The target is a DUF433 domain-containing protein from Oscillatoria sp. SIO1A7, and the sequence shown may be one domain of it.

Target sequence: MNLKELKPKLMALTPAEKTEAIQILAQSLAWPGIEKTLGICVGDACIAGTRVPVWGLVDYRRLGTTDEQILKSFPHLTETDLANAWAYASQYPDEIEAAIKRNELITQNLNLKT

The site spans helices and neighbouring loops, mixing aromatic and aliphatic side chains with charged and polar ones. The binder is a nanobody that meets it with part of its framework and all three binding loops, CDR1, CDR2 and CDR3.

Starting binder sequence: QVQLVESGGGLVQAGGSLRLSCAASGSIFDIFEVGWYRQAPGKQRELVATINIQGYILYADSVKGRFTISRDNAKNTVYLQMNSLKPEDTAVYYCRHVLYGERDFGSYWGQGTQVTVSS

The two are predicted to dock like this:
């Protein structure tokens, strides 16, 4: 799909929808290759077009897995995808840390209840 | 709702062997990667060995040739055979399962099993 095909649809949006579309596009330029989609990974930042969360990639890296090894496990990802994930995590470190801790707390809650 | 239970840890003399087991139960579908990690006091948890869904096995350099990871899919169990143990292998060993596929990405950990290697 190219811009010429999209233009009539974009011009048909309501003023509120156009404002939202501008925000989406502005965020896309700020976070190359990263998306947040409600209902996918609880809205966590993911590699665009996938369900691979940035926090999951950071977790691998912290645990000692190299970029090359990650790409062997995720063959649909590219080196550019990982670079985008690392750039995102560098800009929003508290968000990524909170997501990692949220995953750990879910696991710990199961153990604590027993 | 995934539970991982490690077993097989204990006290062993240097040069000895141990075999760790990790039994998985619950909603254990879309297994993407299984593996073992360890954490010594005052250190960060580190990779020991993993097997991914494609069968690729990765070992930390410090354990290559001494440790062997394997899995029994029928039993949903992952093993770590540890031979020629050294005092620096002393740590709590954790089983990790990464689930990902039709389900959302999730990383799950067991409670850990202590391995102590005396000199």
């Amino acid at each position: 799909m190219n811009l010429k095909e999209l233009k009539p649809k974009l011009m048909a949006l309501t003023p509120a929808e156009k404002t939202e579309a501008i925000q989406i596009l502005a965020q896309s330029l700020a976070w190359p290759g990263i998306e947040k989609t409600l209902g996918i990974c609880v809205g966590d930042a993911c590699i665009a077009g996938t369900r691979v969360p940035v926090w999951g990639l950071v977790d691998y890296r912290r645990l000692g897995t190299t970029d090359e090894q990650i790409l062997k496990s995720f063959p649909h990802l590219t080196e550019t995808d990982l670079a985008n994930a690392w750039a995102y995590a560098s800009q929003y470190p508290d968000e990524i840390e909170a997501a990692i801790k949220r995953n750990e707390l879910i696991t710990q809650n199961l153990n604590l209840k027993t | 709702q995934v539970q991982l239970v490690e077993s097989g840890g204990g006290l062993v003399q240097a040069g000895g062997s141990l075999r760790l087991s990790c039994a998985a139960s619950g909603s254990i579908f879309d297994i993407f990667e299984v593996g073992w990690y360890r954490q010594a006091p005052g250190k960060q948890r580190e990779l020991v060995a993993t097997i991914n869904i494609q069968g690729y096995i990765l070992y930390a350099d410090s354990v290559k040739g001494r440790f062997t990871i394997s899995r029994d899919n029928a039993k949903n169990t992952v093993y770590l055979q540890m031979n020629s143990l050294k005092p620096e292998d002393t740590a709590v060993y954790y089983c990790r399962h990464v689930l990902y596929g039709e389900r959302d990405f999730g990383s799950y950990w067991g409670q850990g099993t202590q391995v102590t290697v005396s000199s």

Every structure and binding effect described here is computed, and none has been measured. Residues are numbered sequentially along each chain, not by an antibody scheme, and belong to the binder unless marked as the target's. Each variant is made from the best design so far, and its swaps carry forward only if it ranks higher.

Problem: Leu58 in CDR2 rests against target Gln69, and the backbone of Ser107 in CDR3 hydrogen-bonds to target Asn103. What do Leu58Lys and Ser107Gly do together?

Solution: Predicted affinity falls sharply, and the variant cannot be placed reliably on the target. Glycine may loosen CDR3, or lysine's charge may be unwelcome, but the two effects cannot be separated.

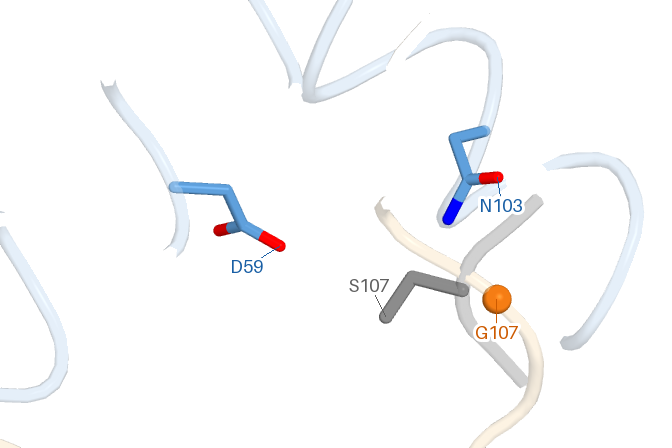
Ser107Gly is overlaid on the earlier pose near target Asp59 and Asn103, with the old side chain gray, the new one orange and target residues blue. The close-ups each come from a single predicted structure, whose polar contacts are dashed; a bond that most other predictions lack is treated as absent in the text.

Problem: Glu33 in CDR1 touches and hydrogen-bonds to target Tyr60, and Tyr56 in CDR2 does the same with target Lys72. How does Glu33Lys with Tyr56Phe fare?

Solution: It ranks far lower, with no dependable bound structure. One swap reverses a charge and the other removes a hydroxyl, so either could disrupt polar pairing.

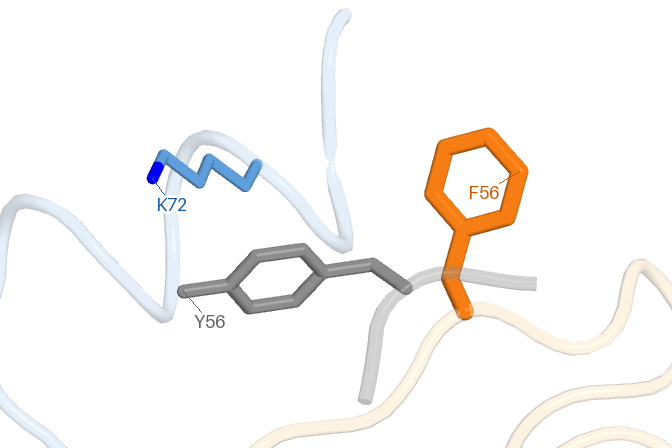
Tyr56Phe is overlaid on the earlier pose beside target Lys72.

Problem: Leu58 lies against target Gln69. What follows from Leu58Asn, which puts a polar amide there?

Solution: The swap is predicted to be tolerated, with about the same rank, and leucine stays. Asn58 touches and hydrogen-bonds to target Gln69, but Asn52 loses its bond to target Ser73. The gain and loss may cancel.

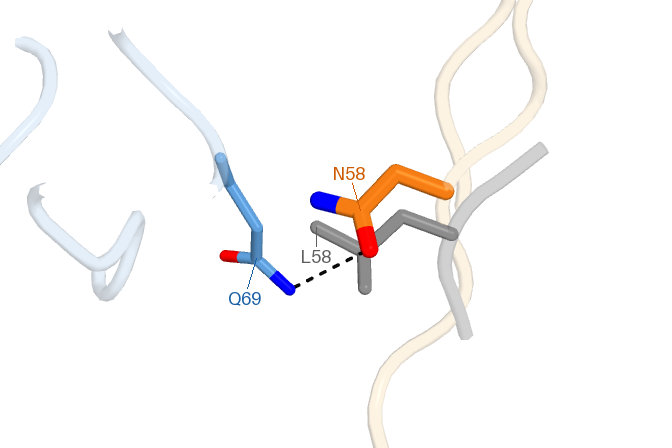
Leu58Asn is shown with target Gln69.

Problem: Phe32 in CDR1 contacts target Ser73 and Phe74, while the backbone of Gly101 in CDR3 hydrogen-bonds to target Arg51. What is the effect of Phe32Ile plus Gly101Phe?

Solution: The pair is predicted to be very damaging. Ile32 retains only target Phe74, Phe101 finds no stable partner, and Asn52 loses its bond to target Ser73. New contacts from Gln3 to target Thr114 and Glu33 to target Ser73 apparently cannot compensate. Losing either the ring or the flexible glycine could be responsible.

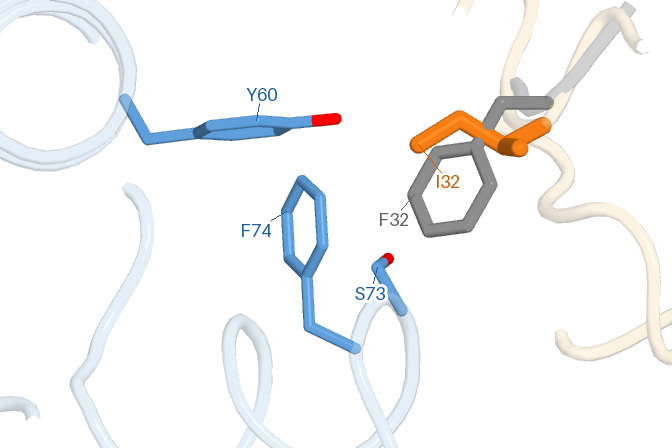
Phe32Ile appears with target Tyr60, Ser73 and Phe74.

Problem: Arg96 in CDR3 forms a salt bridge with target Asp59 and leans on target Leu63. Where does Arg96Ser rank?

Solution: It ranks far lower, and no convincing complex is predicted. Serine has neither the charge for the bridge nor the length for the packing, which suggests that Arg96 anchors the interface.

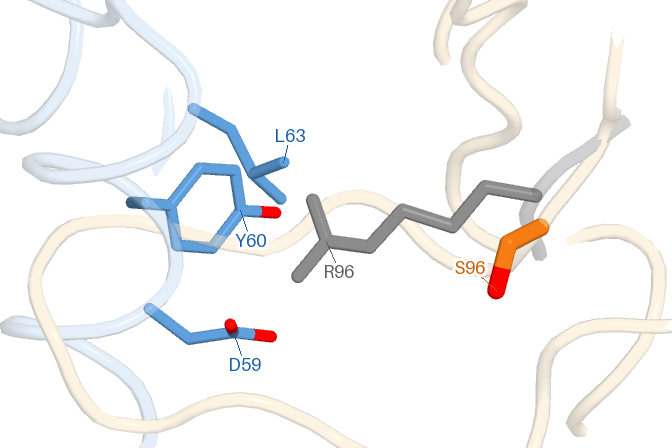
Arg96Ser is overlaid on the earlier pose near target Asp59, Tyr60 and Leu63.

Problem: Ser107 hydrogen-bonds to target Asn103 through its backbone. What happens with Ser107Ala?

Solution: Predicted affinity rises, and this becomes the best design so far. Ala107 keeps the same bond, so the contacts do not explain the gain. The hydroxyl seems dispensable, and a plain methyl may suit the loop's shape better.

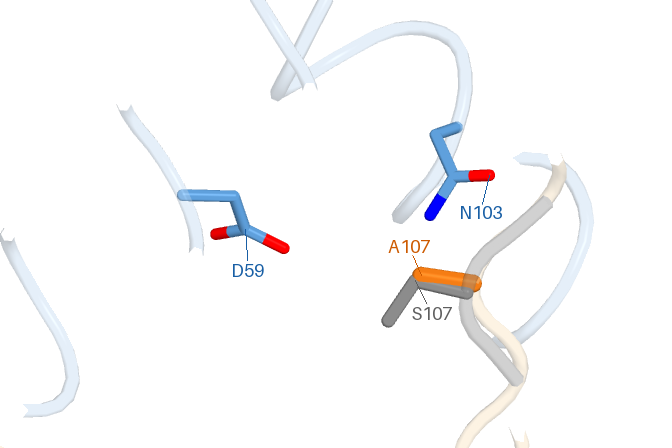
Ser107Ala is shown with target Asp59 and Asn103.

Problem: Asp104 in CDR3 makes a salt bridge with target Arg51, and also touches target Cys41 and hydrogen-bonds to its backbone. What does Asp104Arg do?

Solution: Predicted affinity falls. Arg104 trades those interactions for contact with target Val42. A positive side chain is probably a poor neighbour for target Arg51, where the acid supplied a complementary charge.

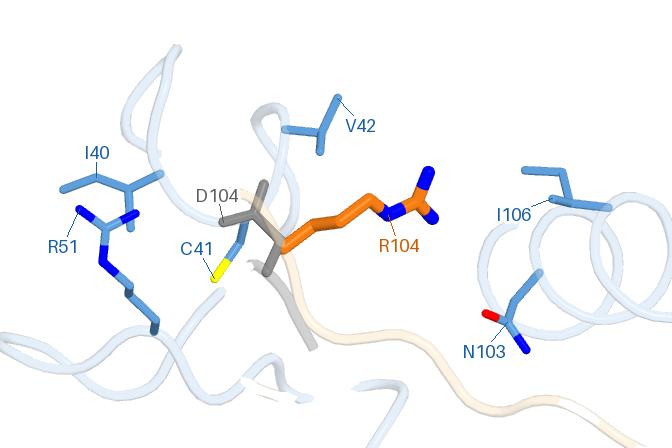
Asp104Arg appears among target residues including Cys41, Val42 and Arg51.

Problem: In the best design so far, Gly101 and Arg103 in CDR3 only graze target Arg51. How do Gly101Arg and Arg103Ser fare together?

Solution: The variant ranks lower. Arg101 holds no lasting contact, and Ser103 remains marginal. Tyr100 gains packing with target His76 and Tyr108 with target Leu110, but the Glu102 backbone loses its bond to target Arg51. Either swap may alter the loop's shape.

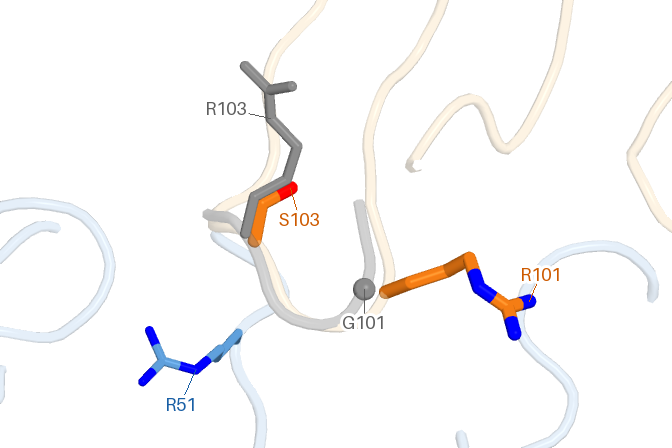
Arg103Ser and Gly101Arg are shown with target Arg51.

Problem: Asn52 in CDR2 hydrogen-bonds to target Ser73. What is predicted for Asn52Ile?

Solution: The swap is predicted to be damaging. Ile52 merely brushes target Gln69 and Ser73. Its side chain cannot hydrogen-bond, and it seems to offer this polar patch little packing in exchange.

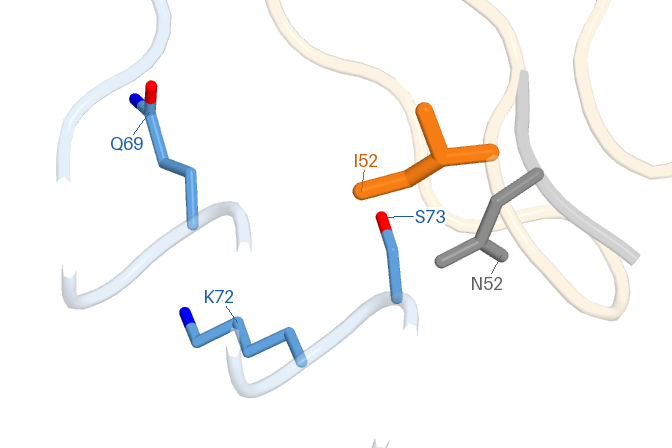
Asn52Ile appears with target Gln69, Lys72 and Ser73.

Problem: Tyr100 in CDR3 sits against target Arg51, Val52 and Phe74 and hydrogen-bonds to target His76. How does Tyr100Arg compare?

Solution: Predicted affinity falls steeply. Arg100 makes no persistent contact, the Asp104 salt bridge to target Arg51 disappears, and Phe105 leaves target Tyr60. The tyrosine ring probably both fills its own patch and positions the rest of the loop.

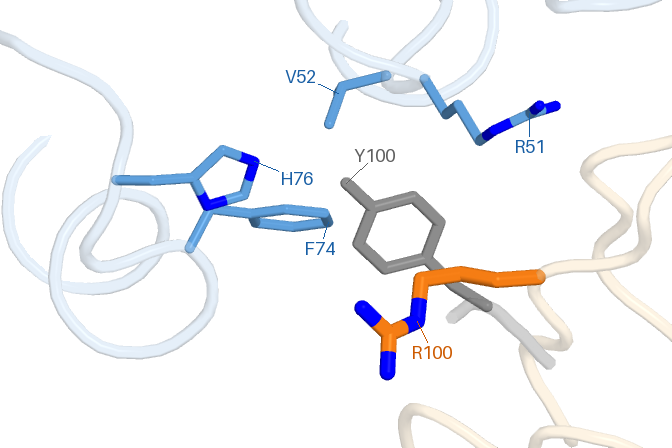
Tyr100Arg is shown with target Arg51, Val52, Phe74 and His76.

Problem: Arg96 pairs with target Asp59 and touches target Leu63, while Gly101 skims target Arg51. What comes of combining Arg96Ser with Gly101Pro?

Solution: The variant ranks far lower and has no reliable placement. Arg96Ser alone did much the same in the starting design, so it could account for the result, leaving proline's own effect unknown.

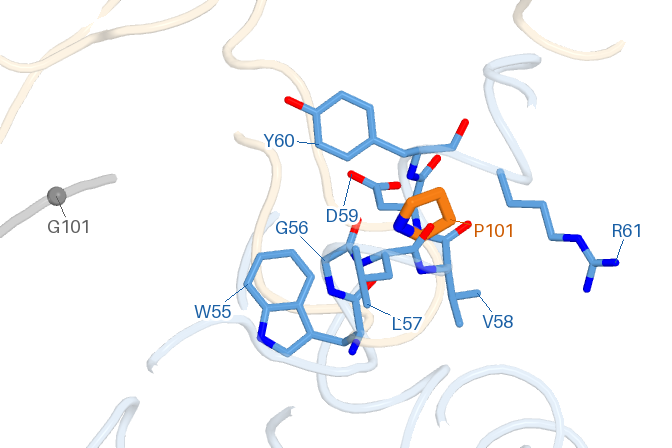
Gly101Pro is overlaid on the earlier pose with target residues Trp55 through Arg61.

Problem: Phe32 lies against target Ser73 and Phe74, and Gly106 in CDR3 scarcely reaches target Asn103. What do Phe32His and Gly106Ile do together?

Solution: The variant ranks higher, and both swaps carry forward. His32 keeps contact with target Phe74 and hydrogen-bonds to the backbone of target Ser73, while the binder's Ile106 and Tyr108 settle against target Thr107. Glu33 gains a bond to target Ser73 and Tyr100 gains packing with target His76, though Glu102 loses its backbone bond to target Arg51. The polar ring and the added bulk may both help, but neither is tested alone.

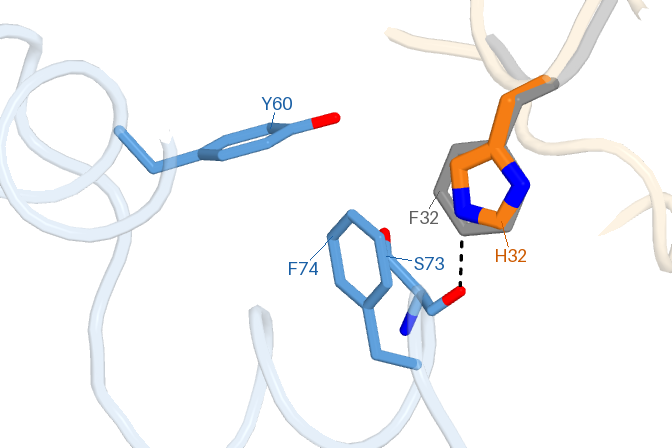
Phe32His appears with target Tyr60, Ser73 and Phe74.

Problem: Gly101 lightly touches target Arg51, and the binder's Ile106 rests on target Thr107. What is the effect of Gly101Gln with Ile106Val?

Solution: Predicted affinity falls. Gln101 has no stable partner, Val106 only grazes target Asn103 and Thr107, and the binder's Gln111 loses contact with target Asn111. Valine may be too short, the loop may need its glycine, or both.

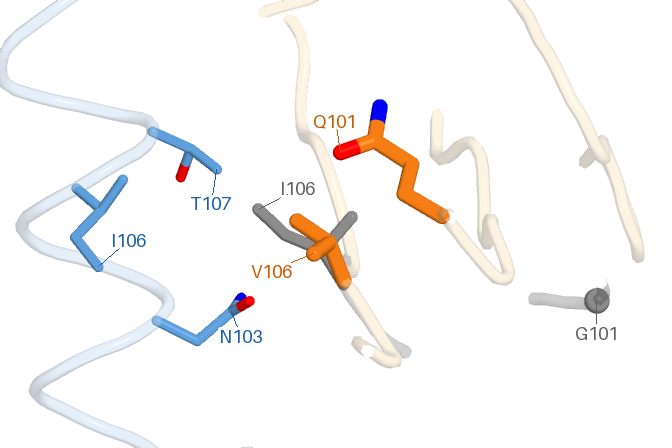
Ile106Val and Gly101Gln are shown with the target's Asn103, Ile106 and Thr107.

Problem: Phe105 in CDR3 nestles among target Pro53, Trp55, Gly56, Tyr60 and Phe74. How does Phe105Trp fare?

Solution: It ranks about the same, so phenylalanine stays. Trp105 keeps all those neighbours and adds target Val52, while Val98 gains packing with target Tyr60. This hydrophobic patch seems to accept a larger ring without rewarding it.

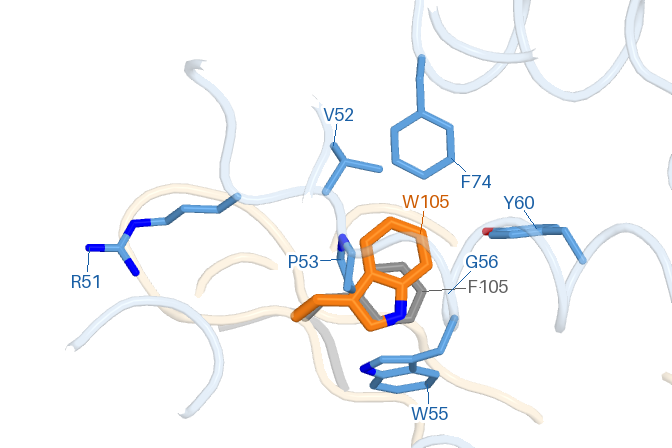
Phe105Trp appears among target residues including Val52, Pro53, Trp55, Tyr60 and Phe74.

Problem: Tyr56 now makes only glancing contact with target Lys72. What follows from Tyr56Arg?

Solution: Predicted affinity is essentially unchanged, and tyrosine stays. Arg56 lies against target Lys72, and His32 gains a further hydrogen bond to target Ser73. Repulsion between the two positive side chains may offset the closer contact.

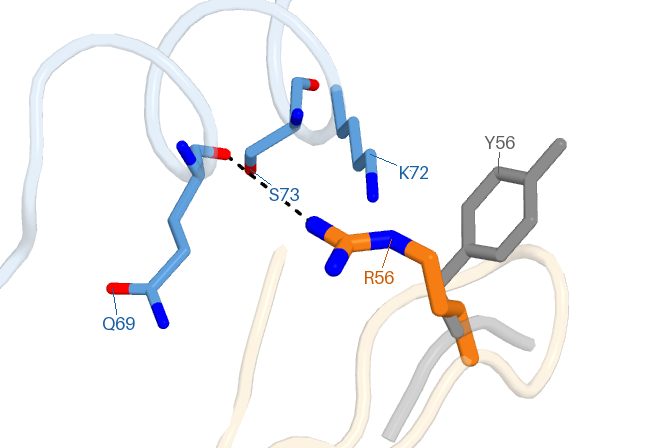
Tyr56Arg is shown with target Gln69, Lys72 and Ser73.

Problem: Leu58 still rests on target Gln69. Where does Leu58Val rank?

Solution: It ranks about level with the best design so far and is not kept. Val58 preserves the contact, suggesting that leucine's extra length contributes little.

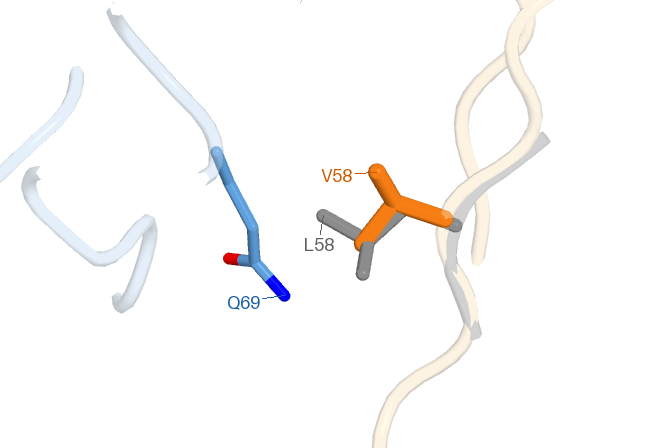
Leu58Val appears beside target Gln69.

Problem: Leu58 contacts target Gln69, and Val98 in CDR3 just brushes target Tyr60. What happens with Leu58Ile plus Val98Asp?

Solution: The pair is predicted to be tolerated, without a gain, and neither swap is kept. Ile58 maintains its contact. Asp98 touches and hydrogen-bonds to target Tyr60, but Glu33 loses packing there, as does Arg96 with target Leu63. These changes may roughly balance.

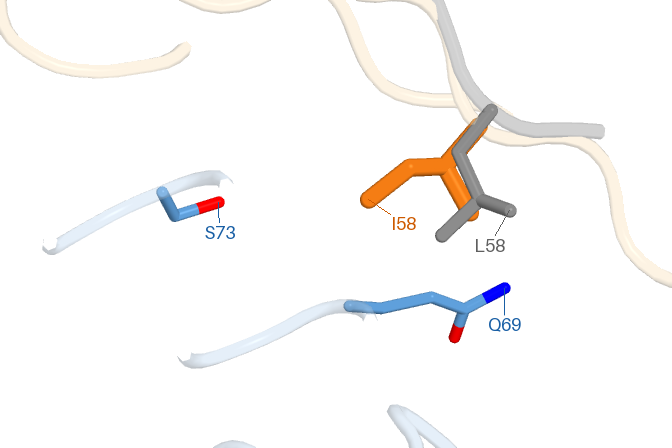
Leu58Ile is shown with target Gln69 and Ser73.

Problem: Leu58 sits against target Gln69 in a binder that now carries His32, Ile106 and Ala107. What does Leu58Asn do in this setting?

Solution: The swap is predicted to be advantageous and is kept. Asn58 touches target Gln69 and Lys72 and hydrogen-bonds to target Ser73 and the backbone of target Gln69. Asn52 gains packing with target Ser73 and a bond to its backbone, and Tyr56 reaches target Pro75. Earlier, this swap was neutral and cost Asn52 its bond. The intervening swaps may seat CDR2 so that both asparagines can engage.

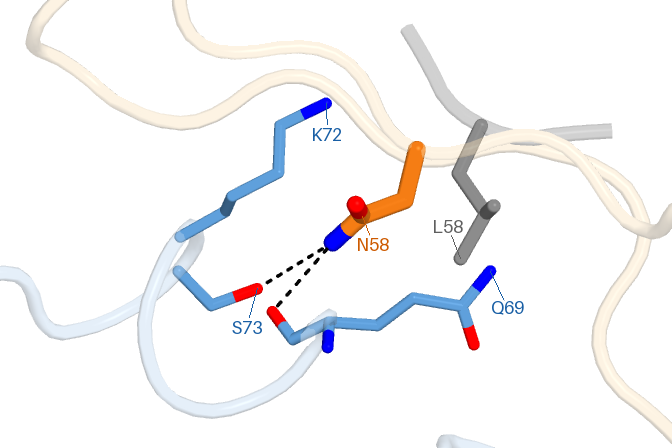
Leu58Asn appears with target Gln69, Lys72 and Ser73.

The best design overall carries Phe32His, Leu58Asn, Gly106Ile and Ser107Ala. It ranks far higher than the start, and its interface is predicted with confidence.

Final binder sequence: QVQLVESGGGLVQAGGSLRLSCAASGSIFDIHEVGWYRQAPGKQRELVATINIQGYINYADSVKGRFTISRDNAKNTVYLQMNSLKPEDTAVYYCRHVLYGERDFIAYWGQGTQVTVSS

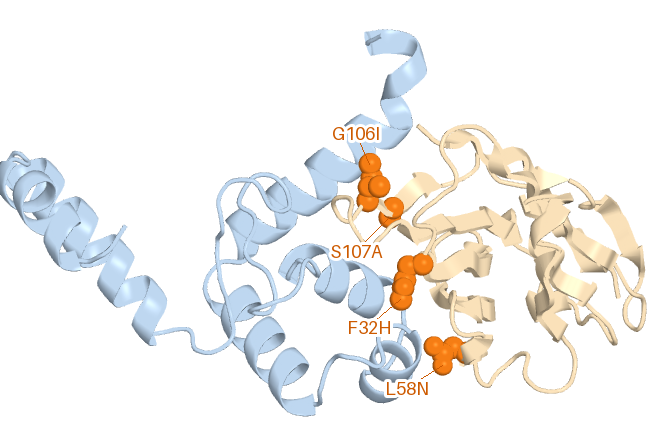
The whole final complex shows the target in pale blue and the binder in pale orange, with side chains that differ from the start as orange spheres.

Against this target, the predictions favor a CDR3 that combines aromatic packing with matched charges. Tyr100 and a large ring at 105, either phenylalanine or tryptophan, cover the surface around target Val52, Pro53 and Phe74. Arg96 pairs with target Asp59, and Asp104 with target Arg51. Alanine is preferred to serine at 107, and Ile106 and His32 are favored as a pair. Framework residues Tyr37, Arg45, Leu47 and Trp109 gather around target Leu63, though no variant tests them.

Along target Gln69, Lys72 and Ser73, the predictions favor hydrogen-bonding amides at 52 and 58, with the benefit at 58 depending on the rest of the binder. Position 58 also tolerates valine or isoleucine, and 56 tolerates arginine. The predictions argue against serine at 96, arginine at 100 or 104, and isoleucine at 52. They also suggest caution in reversing the charge of Glu33 or replacing Gly101, since every such variant ranks lower, although each carries a second swap.